# Minibinder variants against a TNase-like domain

The target was a TNase-like domain-containing protein from Bacteriovoracales.

Target sequence: MTKIKLLLLALLQLSIYAISFEGKVLYIHDGDTMTVYSDFLGKKKNIRMLGIDTPEVNFNGNTQGQISLDARDFLRSLVPIGSMVTIDLGRDGDLNTRRLLGTVLYKGQDINYEMLKSGLAVPYFIEPFDKEIMYKYMEISERVFLEEIGLYALDVQLPYEFRMSVQNRVGTNYVGDLKTKILYSPEDGHLVPPYRRLFIRSFERAMQLGYKLFTK

Starting binder sequence: MARELTASGLTATEIARGYRESGASDDPAELRAYRAFRRAERDLDAEYHRYKRRDRRGEATDRDDRRLNRAVDDYRRANDRFLAAYRRSQARR

The two are predicted to dock like this:
């Protein structure tokens, strides 16, 4: 291997290390959002936990009620405020934004995964999304769904649908079923079980991913 | 490798919820620690929202950062003391 090839490989590895940082948890807002302080960045960052969605404590002055506080309190139980966590942004992370999408790691555990396992979060995948993480999160959530744990035992509006309702908006993304590879129009996305929905903005992109449009 | 008992066991937040559901503790030390934890919770909420308002307006300073960090540290100490008091009370039963 030439010295130039070794240098290029080292530069690639360096970008991987720059995508992860340690932070002190300063506050937990709801079941999928926290504020951390990073000594590495010298800043506070808002972390949105990637691939999951929890009932809203406060979205534009609106709440999903006690279940949203239950999800927040459960996250606080997994990662007490004041703890040191690792924030993994993956390969697509942008450290320059005030709000970061990432996986929270604590004491050797993927906390995003633990929220799903509790049934107090549902998967929330917007294409492009890491395939290994997506199927891992779908697999645990399918089990939680079948066992009727947490949100799946309750008649609770999904957080995505709640946000759309509060904003007086309709969804514009196609919804792909991760299991059947059937693509649904935005208005038919509810036909896909909540734990296996992939939101896709472009019909052309969905076709490239091997989805087939739902027809009656 | 064995999991941390505190990570796999009850946390201060879970104990506080169960306390509300199951009735008041009759252990004076546990009750004092619970009340201190609830005060630290309220204080942290207030300090964080004060900090957030100032930060949003571009007015947050290093002094604001230190003040918030103190409230976070106070919360963590109260959390740990409550958890410890709860465990001591359970061991005596």
């Amino acid at each position: 291997m030439t010295k130039i090839k070794l240098l290029l490989l080292a530069l690639l590895q360096l970008s991987i290390y720059a995508i992860s940082f340690e932070g002190k948890v300063l506050y937990i807002h709801d079941g999928d959002t926290m504020t951390v302080y990073s000594d590495f960045l010298g800043k506070k960052k808002n972390i949105r936990m990637l691939g999951i969605d929890t009932p809203e404590v406060n979205f534009n002055g609106n709440t999903q009620g006690q279940i949203s506080l239950d999800a927040r309190d459960f996250l606080r139980s997994l990662v007490p405020i004041g703890s040191m966590v690792t924030i993994d942004l993956g390969r697509d992370g942008d450290l320059n934004t005030r709000r970061l999408l990432g996986t929270v790691l604590y004491k050797g555990q993927d906390i995003n995964y633990e929220m799903l396992k509790s049934g107090l979060a549902v998967p929330y995948f917007i294409e492009p999304f890491d395939k290994e993480i997506m199927y891992k999160y779908m697999e645990i959530s399918e089990r939680v769904f079948l066992e009727e744990i947490g949100l799946y035992a309750l008649d609770v509006q999904l957080p995505y649908e709640f946000r759309m309702s509060v904003q007086n908006r309709v969804g514009t993304n196609y919804v792909g079923d991760l299991k059947t590879k059937i693509l649904y129009s935005p208005e038919d996305g509810h036909l896909v079980p909540p734990y296996r929905r992939l939101f896709i903005r472009s019909f052309e992109r969905a076709m490239q991913l091997g989805y087939k449009l739902f027809t009656k | 490798m064995a999991r941390e008992l505190t990570a796999s066991g009850l946390t201060a937040t879970e104990i506080a919820r169960g306390y509300r559901e199951s009735g008041a503790s009759d252990d004076p030390a546990e009750l004092r620690a619970y009340r201190a934890f609830r005060r630290a919770e309220r204080d942290l909420d207030a300090e964080y929202h004060r900090y957030k308002r100032r930060d949003r307006r571009g007015e947050a300073t290093d002094r604001d950062d230190r003040r918030l960090n103190r409230a976070v540290d106070d919360y963590r100490r109260a959390n740990d003391r409550f958890l410890a008091a709860y465990r001591r009370s359970q061991a005596r039963r």

Nothing was measured at the bench: all structures and effects on binding were computed predictions.

## Helices 3 and 4

D55W, in binder helix 3, ranked far worse than the starting design, which remained the baseline. D55 had no consistent target contact, and the tryptophan variant could not be placed reliably, so the contacts left the drop unexplained.

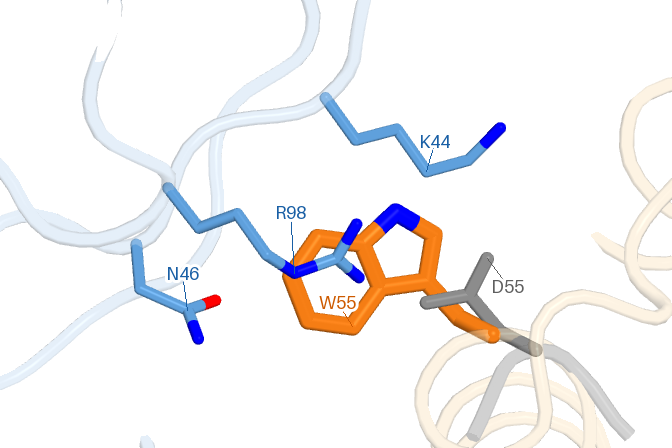
D55W laid onto the earlier pose, with the old side chain gray, the new one orange and target K44, N46 and R98 blue. Throughout, dashed lines are the polar contacts of just the one model drawn; the text follows the consensus of the predictions, so the two can differ.

V72L+D73F, in helix 4, also ranked far worse. Binder V72 had rested against target L26, and binder D73 had formed a salt bridge with target K24. No dependable pose emerged. Losing the charge pair or crowding L26 could have been responsible, but the mutations were not separated.

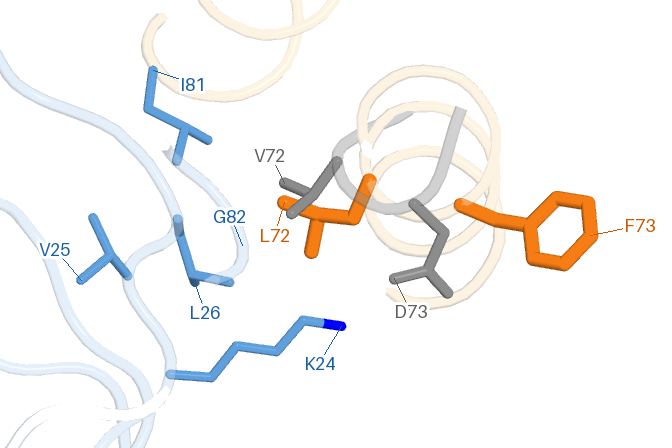
V72L+D73F laid onto the earlier pose, with target K24, V25, L26, I81 and G82.

## Helices 1 to 3

T6Y+T13Y ranked better and became the baseline. In helix 1, T6 had lacked a lasting contact, whereas Y6 reached target L78. In helix 2, T13 had touched target D73, and Y13 extended across target D73, F74 and S77. The pose shifted, with binder R76 meeting target P80 and binder E14 leaving target S77. The larger rings probably covered the target helix more fully, though neither could be credited alone.

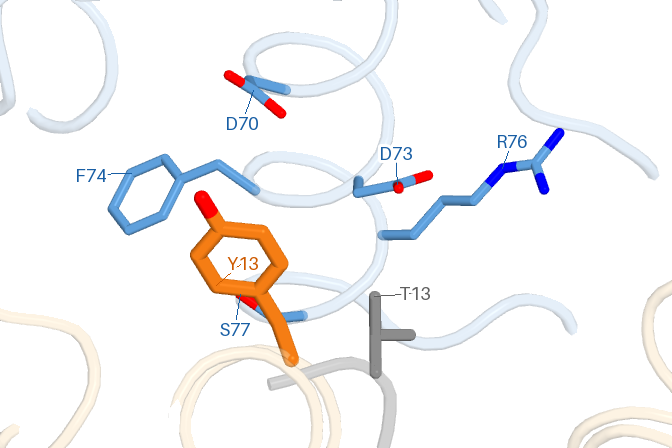
T13Y with target D70, D73, F74, R76 and S77.

With D45G, in helix 3, the design ranked far worse. D45 had lain against target Y27, hydrogen-bonded to it and made a salt bridge with target R76; glycine only grazed Y27. Losing those interactions likely mattered, and glycine may also have loosened the helix.

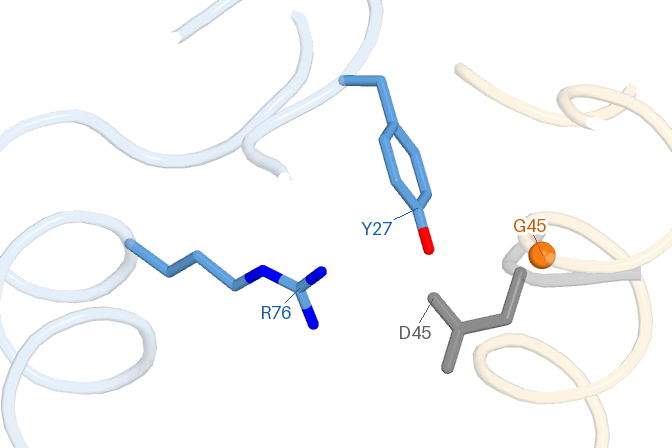
D45G with target Y27 and R76.

L5R, in helix 1, ranked about the same and was not kept. Leucine's contact with target L78 gave way to a glancing approach to target K117, suggesting that the leucine contributed little.

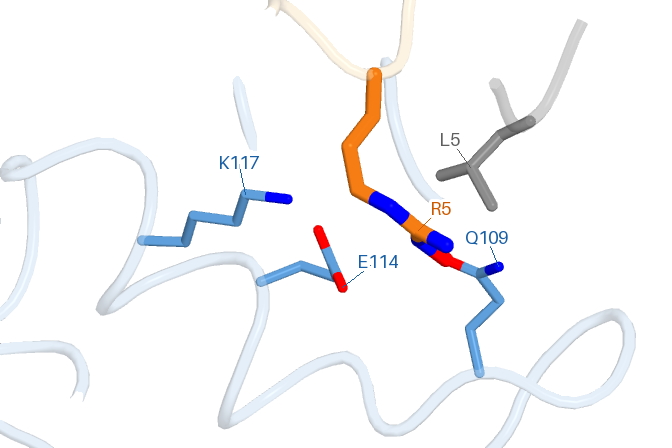
L5R with target Q109, E114 and K117, the old binder laid onto the new pose.

## Along helix 3

The L44F variant ranked far worse. Binder L44 had nestled against target Y27 and I81, and with phenylalanine the binder's placement became uncertain. The rigid ring may have been too bulky for this hydrophobic patch.

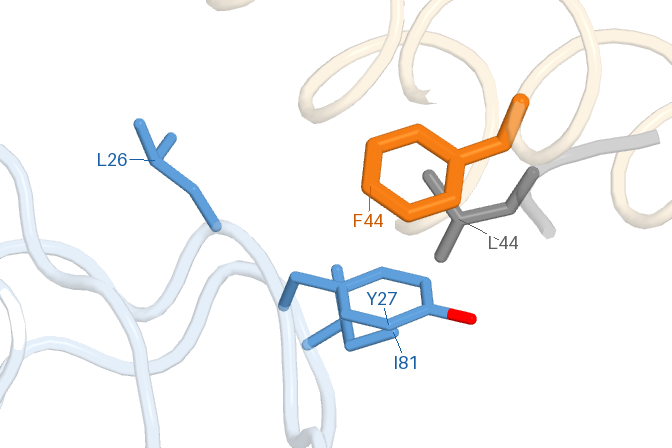
L44F with target L26, Y27 and I81.

E41M ranked far worse as well. Binder E41 had formed a salt bridge with target R76 while lying near the like charge of target D73. Methionine held no regular contact, and the pose moved. The salt bridge was apparently worth more than any relief from repulsion.

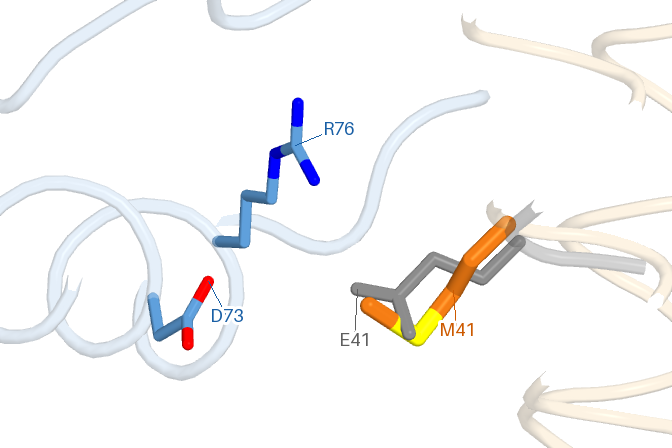
E41M with target D73 and R76.

L44I ranked better and joined T6Y+T13Y in the baseline. Like leucine, isoleucine sat against target Y27 and I81. The pose shifted, costing binder Y48 its hydrogen bond to target H29 and binder R76 its contact with target P80. Branching nearer the backbone may have fitted the patch better, but the contacts alone did not explain the gain.

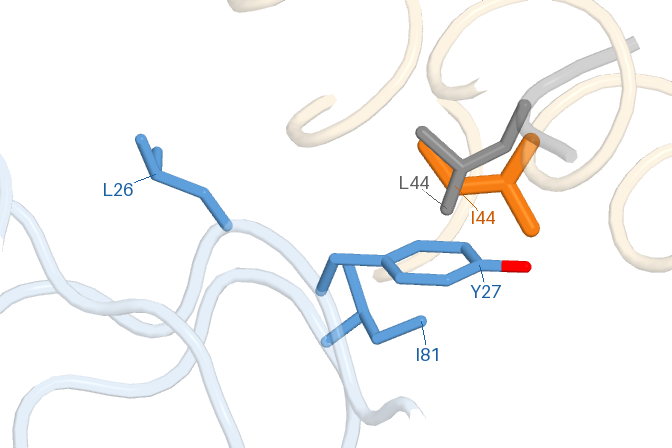
L44I with target L26, Y27 and I81.

Against this new baseline, H49F ranked worse. Histidine and phenylalanine each just brushed target Y27, leaving no evident cause at the interface.

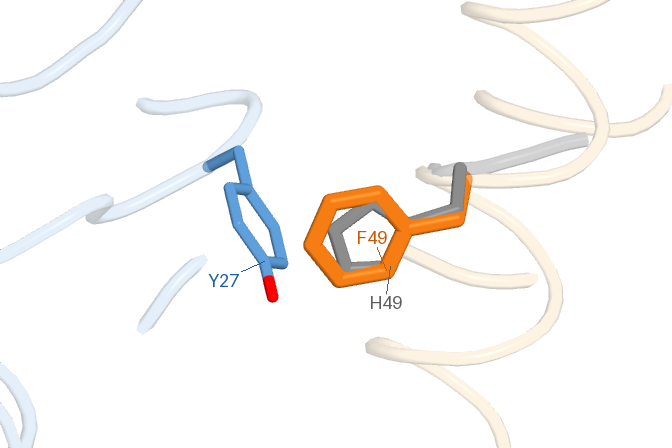
H49F with target Y27.

I44Y ranked far worse. Tyrosine kept isoleucine's contact with target I81 and hydrogen-bonded to the backbone of target L26, but left target Y27. As the pose moved, binder Y13 lost target S77, and binder D45 lost its hydrogen bond to target Y27 and its salt bridge with target R76. Together with L44F, this suggested that an aromatic ring here was too large to leave the surrounding contacts intact.

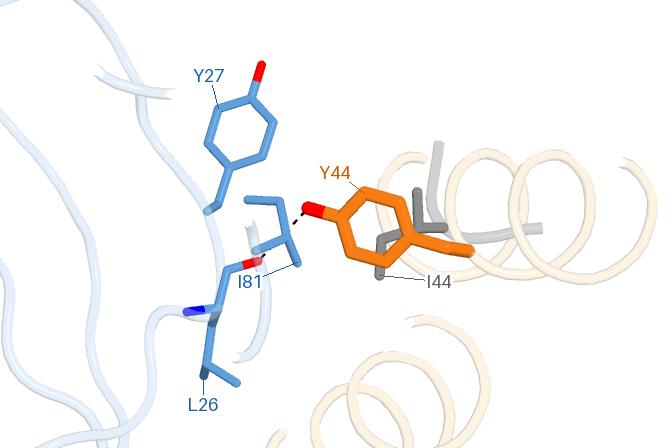
I44Y with target L26, Y27 and I81, the old binder laid onto the new pose.

## The first loop and the interface tyrosines

Combined, T11S+Y48V ranked far worse. T11, in the loop after helix 1, had touched and hydrogen-bonded to target S77. Y48, in helix 3, had lain against target Y27 and H29 and hydrogen-bonded to target T35. The variant had no trustworthy pose. Serine retains a hydroxyl while valine lacks tyrosine's ring and reach, so Y48V was the likelier cause, though it was not isolated.

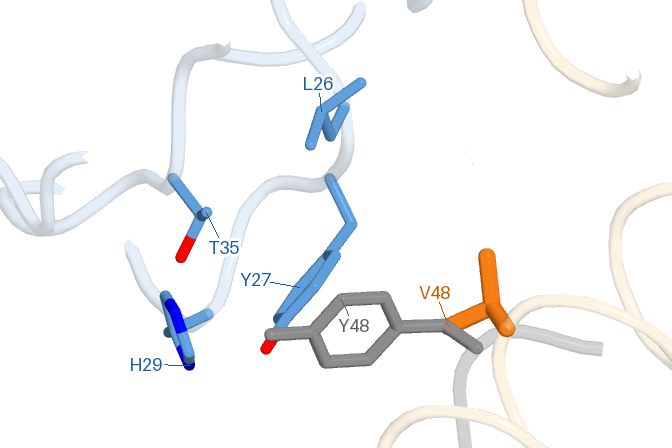
Y48V with target L26, Y27, H29 and T35.

In helix 4, Y75F ranked far worse. Tyrosine had covered target P80 and I81, while phenylalanine kept only I81. Binder I44 lost target Y27, although binder Y13 gained packing with target R76 and binder Y48 with target T35. The hydroxyl had shown no hydrogen bond to the target; it may have helped seat the binder, but the size of the drop was hard to explain.

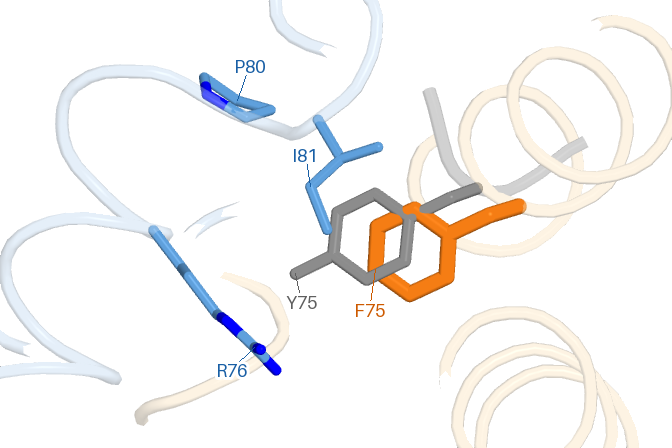
Y75F with target R76, P80 and I81.

Y6D+V72I ranked worse. Binder Y6, which by then rested on target F74, became an aspartate with no stable contact. Binder I72 met target L26 and I81 as valine had, while binder I44 lost target Y27. Either the missing ring or the added bulk at position 72 could have contributed.

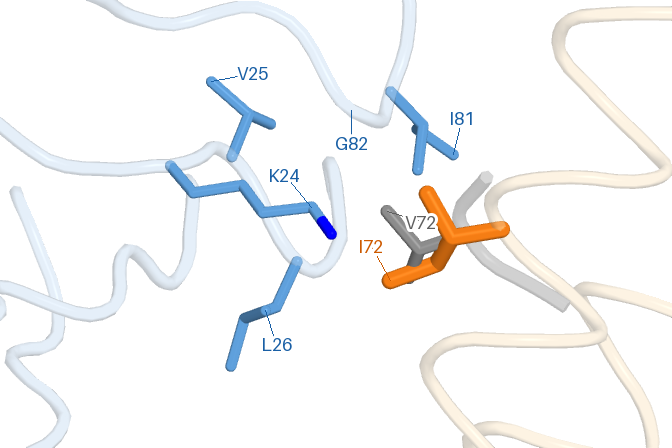
V72I with target K24, V25, L26, I81 and G82.

The single mutation Y48I ranked far worse. Without tyrosine's packing on target Y27 and H29 and its hydrogen bond to target T35, the binder found no reliable position. As with the valine variant, a shorter hydrophobic side chain seemed unable to replace a ring tipped with a hydroxyl.

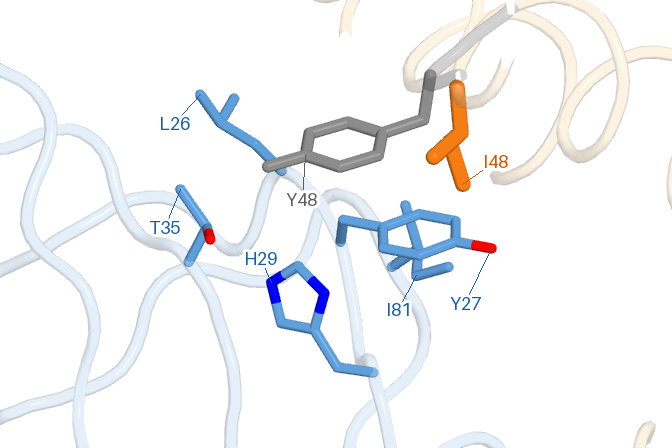
Y48I laid onto the earlier pose, with target L26, Y27, H29, T35 and I81.

## Helices 4 and 2

D65E+V72E, both in helix 4, ranked far worse. The binder adopted a different pose, in which position 65 traded its salt bridge with target K44 for one with target R98. Position 72 left target L26 and I81, instead hydrogen-bonding to target T35, touching target K44 and pairing with R98. A charge facing the hydrophobic patch may have driven the rearrangement, although D65E could have shared in it.

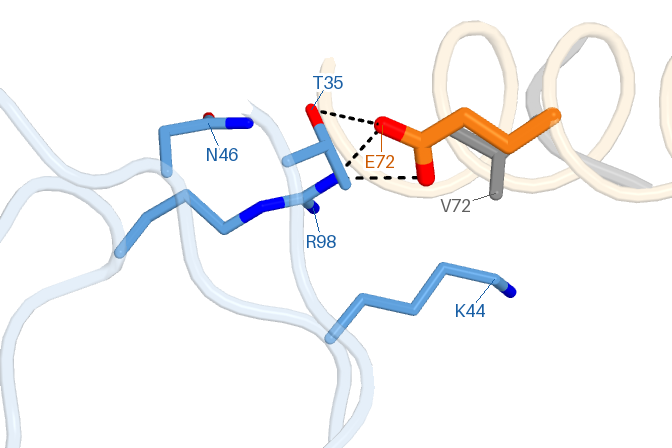
V72E with target T35, K44, N46 and R98, the old binder laid onto the new pose.

Y13H, in helix 2, ranked roughly level with the baseline and was not carried forward. Tyrosine had contacted target D73 and S77, and histidine contacted target R76 and S77. Either ring appeared able to cover this stretch of helix.

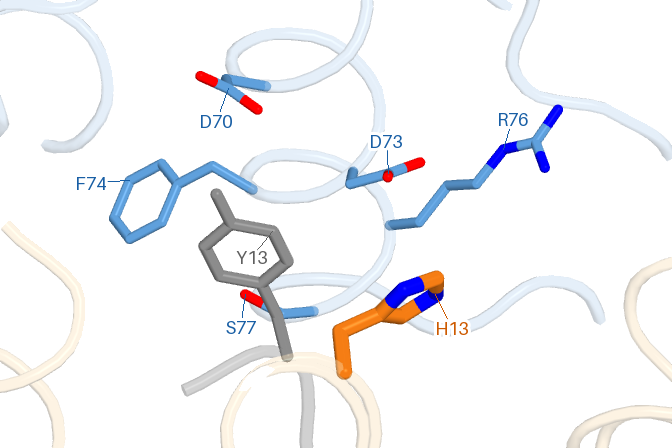
Y13H with target D70, D73, F74, R76 and S77.

## The whole interface

The best design carried T6Y+T13Y+L44I. It ranked far better than the start, and its interface was predicted with confidence.

Final binder sequence: MARELYASGLTAYEIARGYRESGASDDPAELRAYRAFRRAERDIDAEYHRYKRRDRRGEATDRDDRRLNRAVDDYRRANDRFLAAYRRSQARR

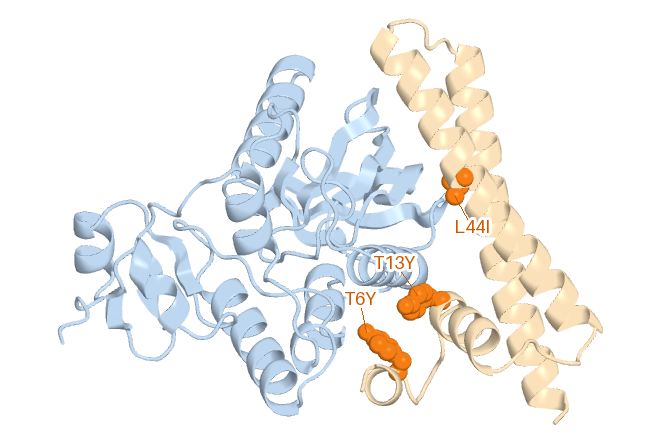
The final complex, with the target pale blue, the binder pale orange and the side chains of T6Y+T13Y+L44I as orange spheres.

The predictions favored a core built on binder helix 3: a branched aliphatic residue at position 44, preferably isoleucine, against target Y27 and I81, and tyrosine at 48, spanning target Y27, H29 and T35. Acidic side chains at binder 41 and 45 suited target R76.

In helix 4, they favored tyrosine at 75 over target P80 and I81, and a small hydrophobic residue at 72 beside target L26. Aspartates at binder 65 and 73 paired with target K44 and K24, respectively, though positions 65, 72 and 73 were changed only in combinations. Along the target helix, rings at binder 6 and 13 were favored as a pair, with histidine serving about as well as tyrosine at 13.

The changes to avoid, by these predictions, were aromatics at binder 44, aliphatic replacements at 48, loss of the acids at 41 or 45, phenylalanine at 49 or 75, tryptophan at 55 and probably a charge at 72.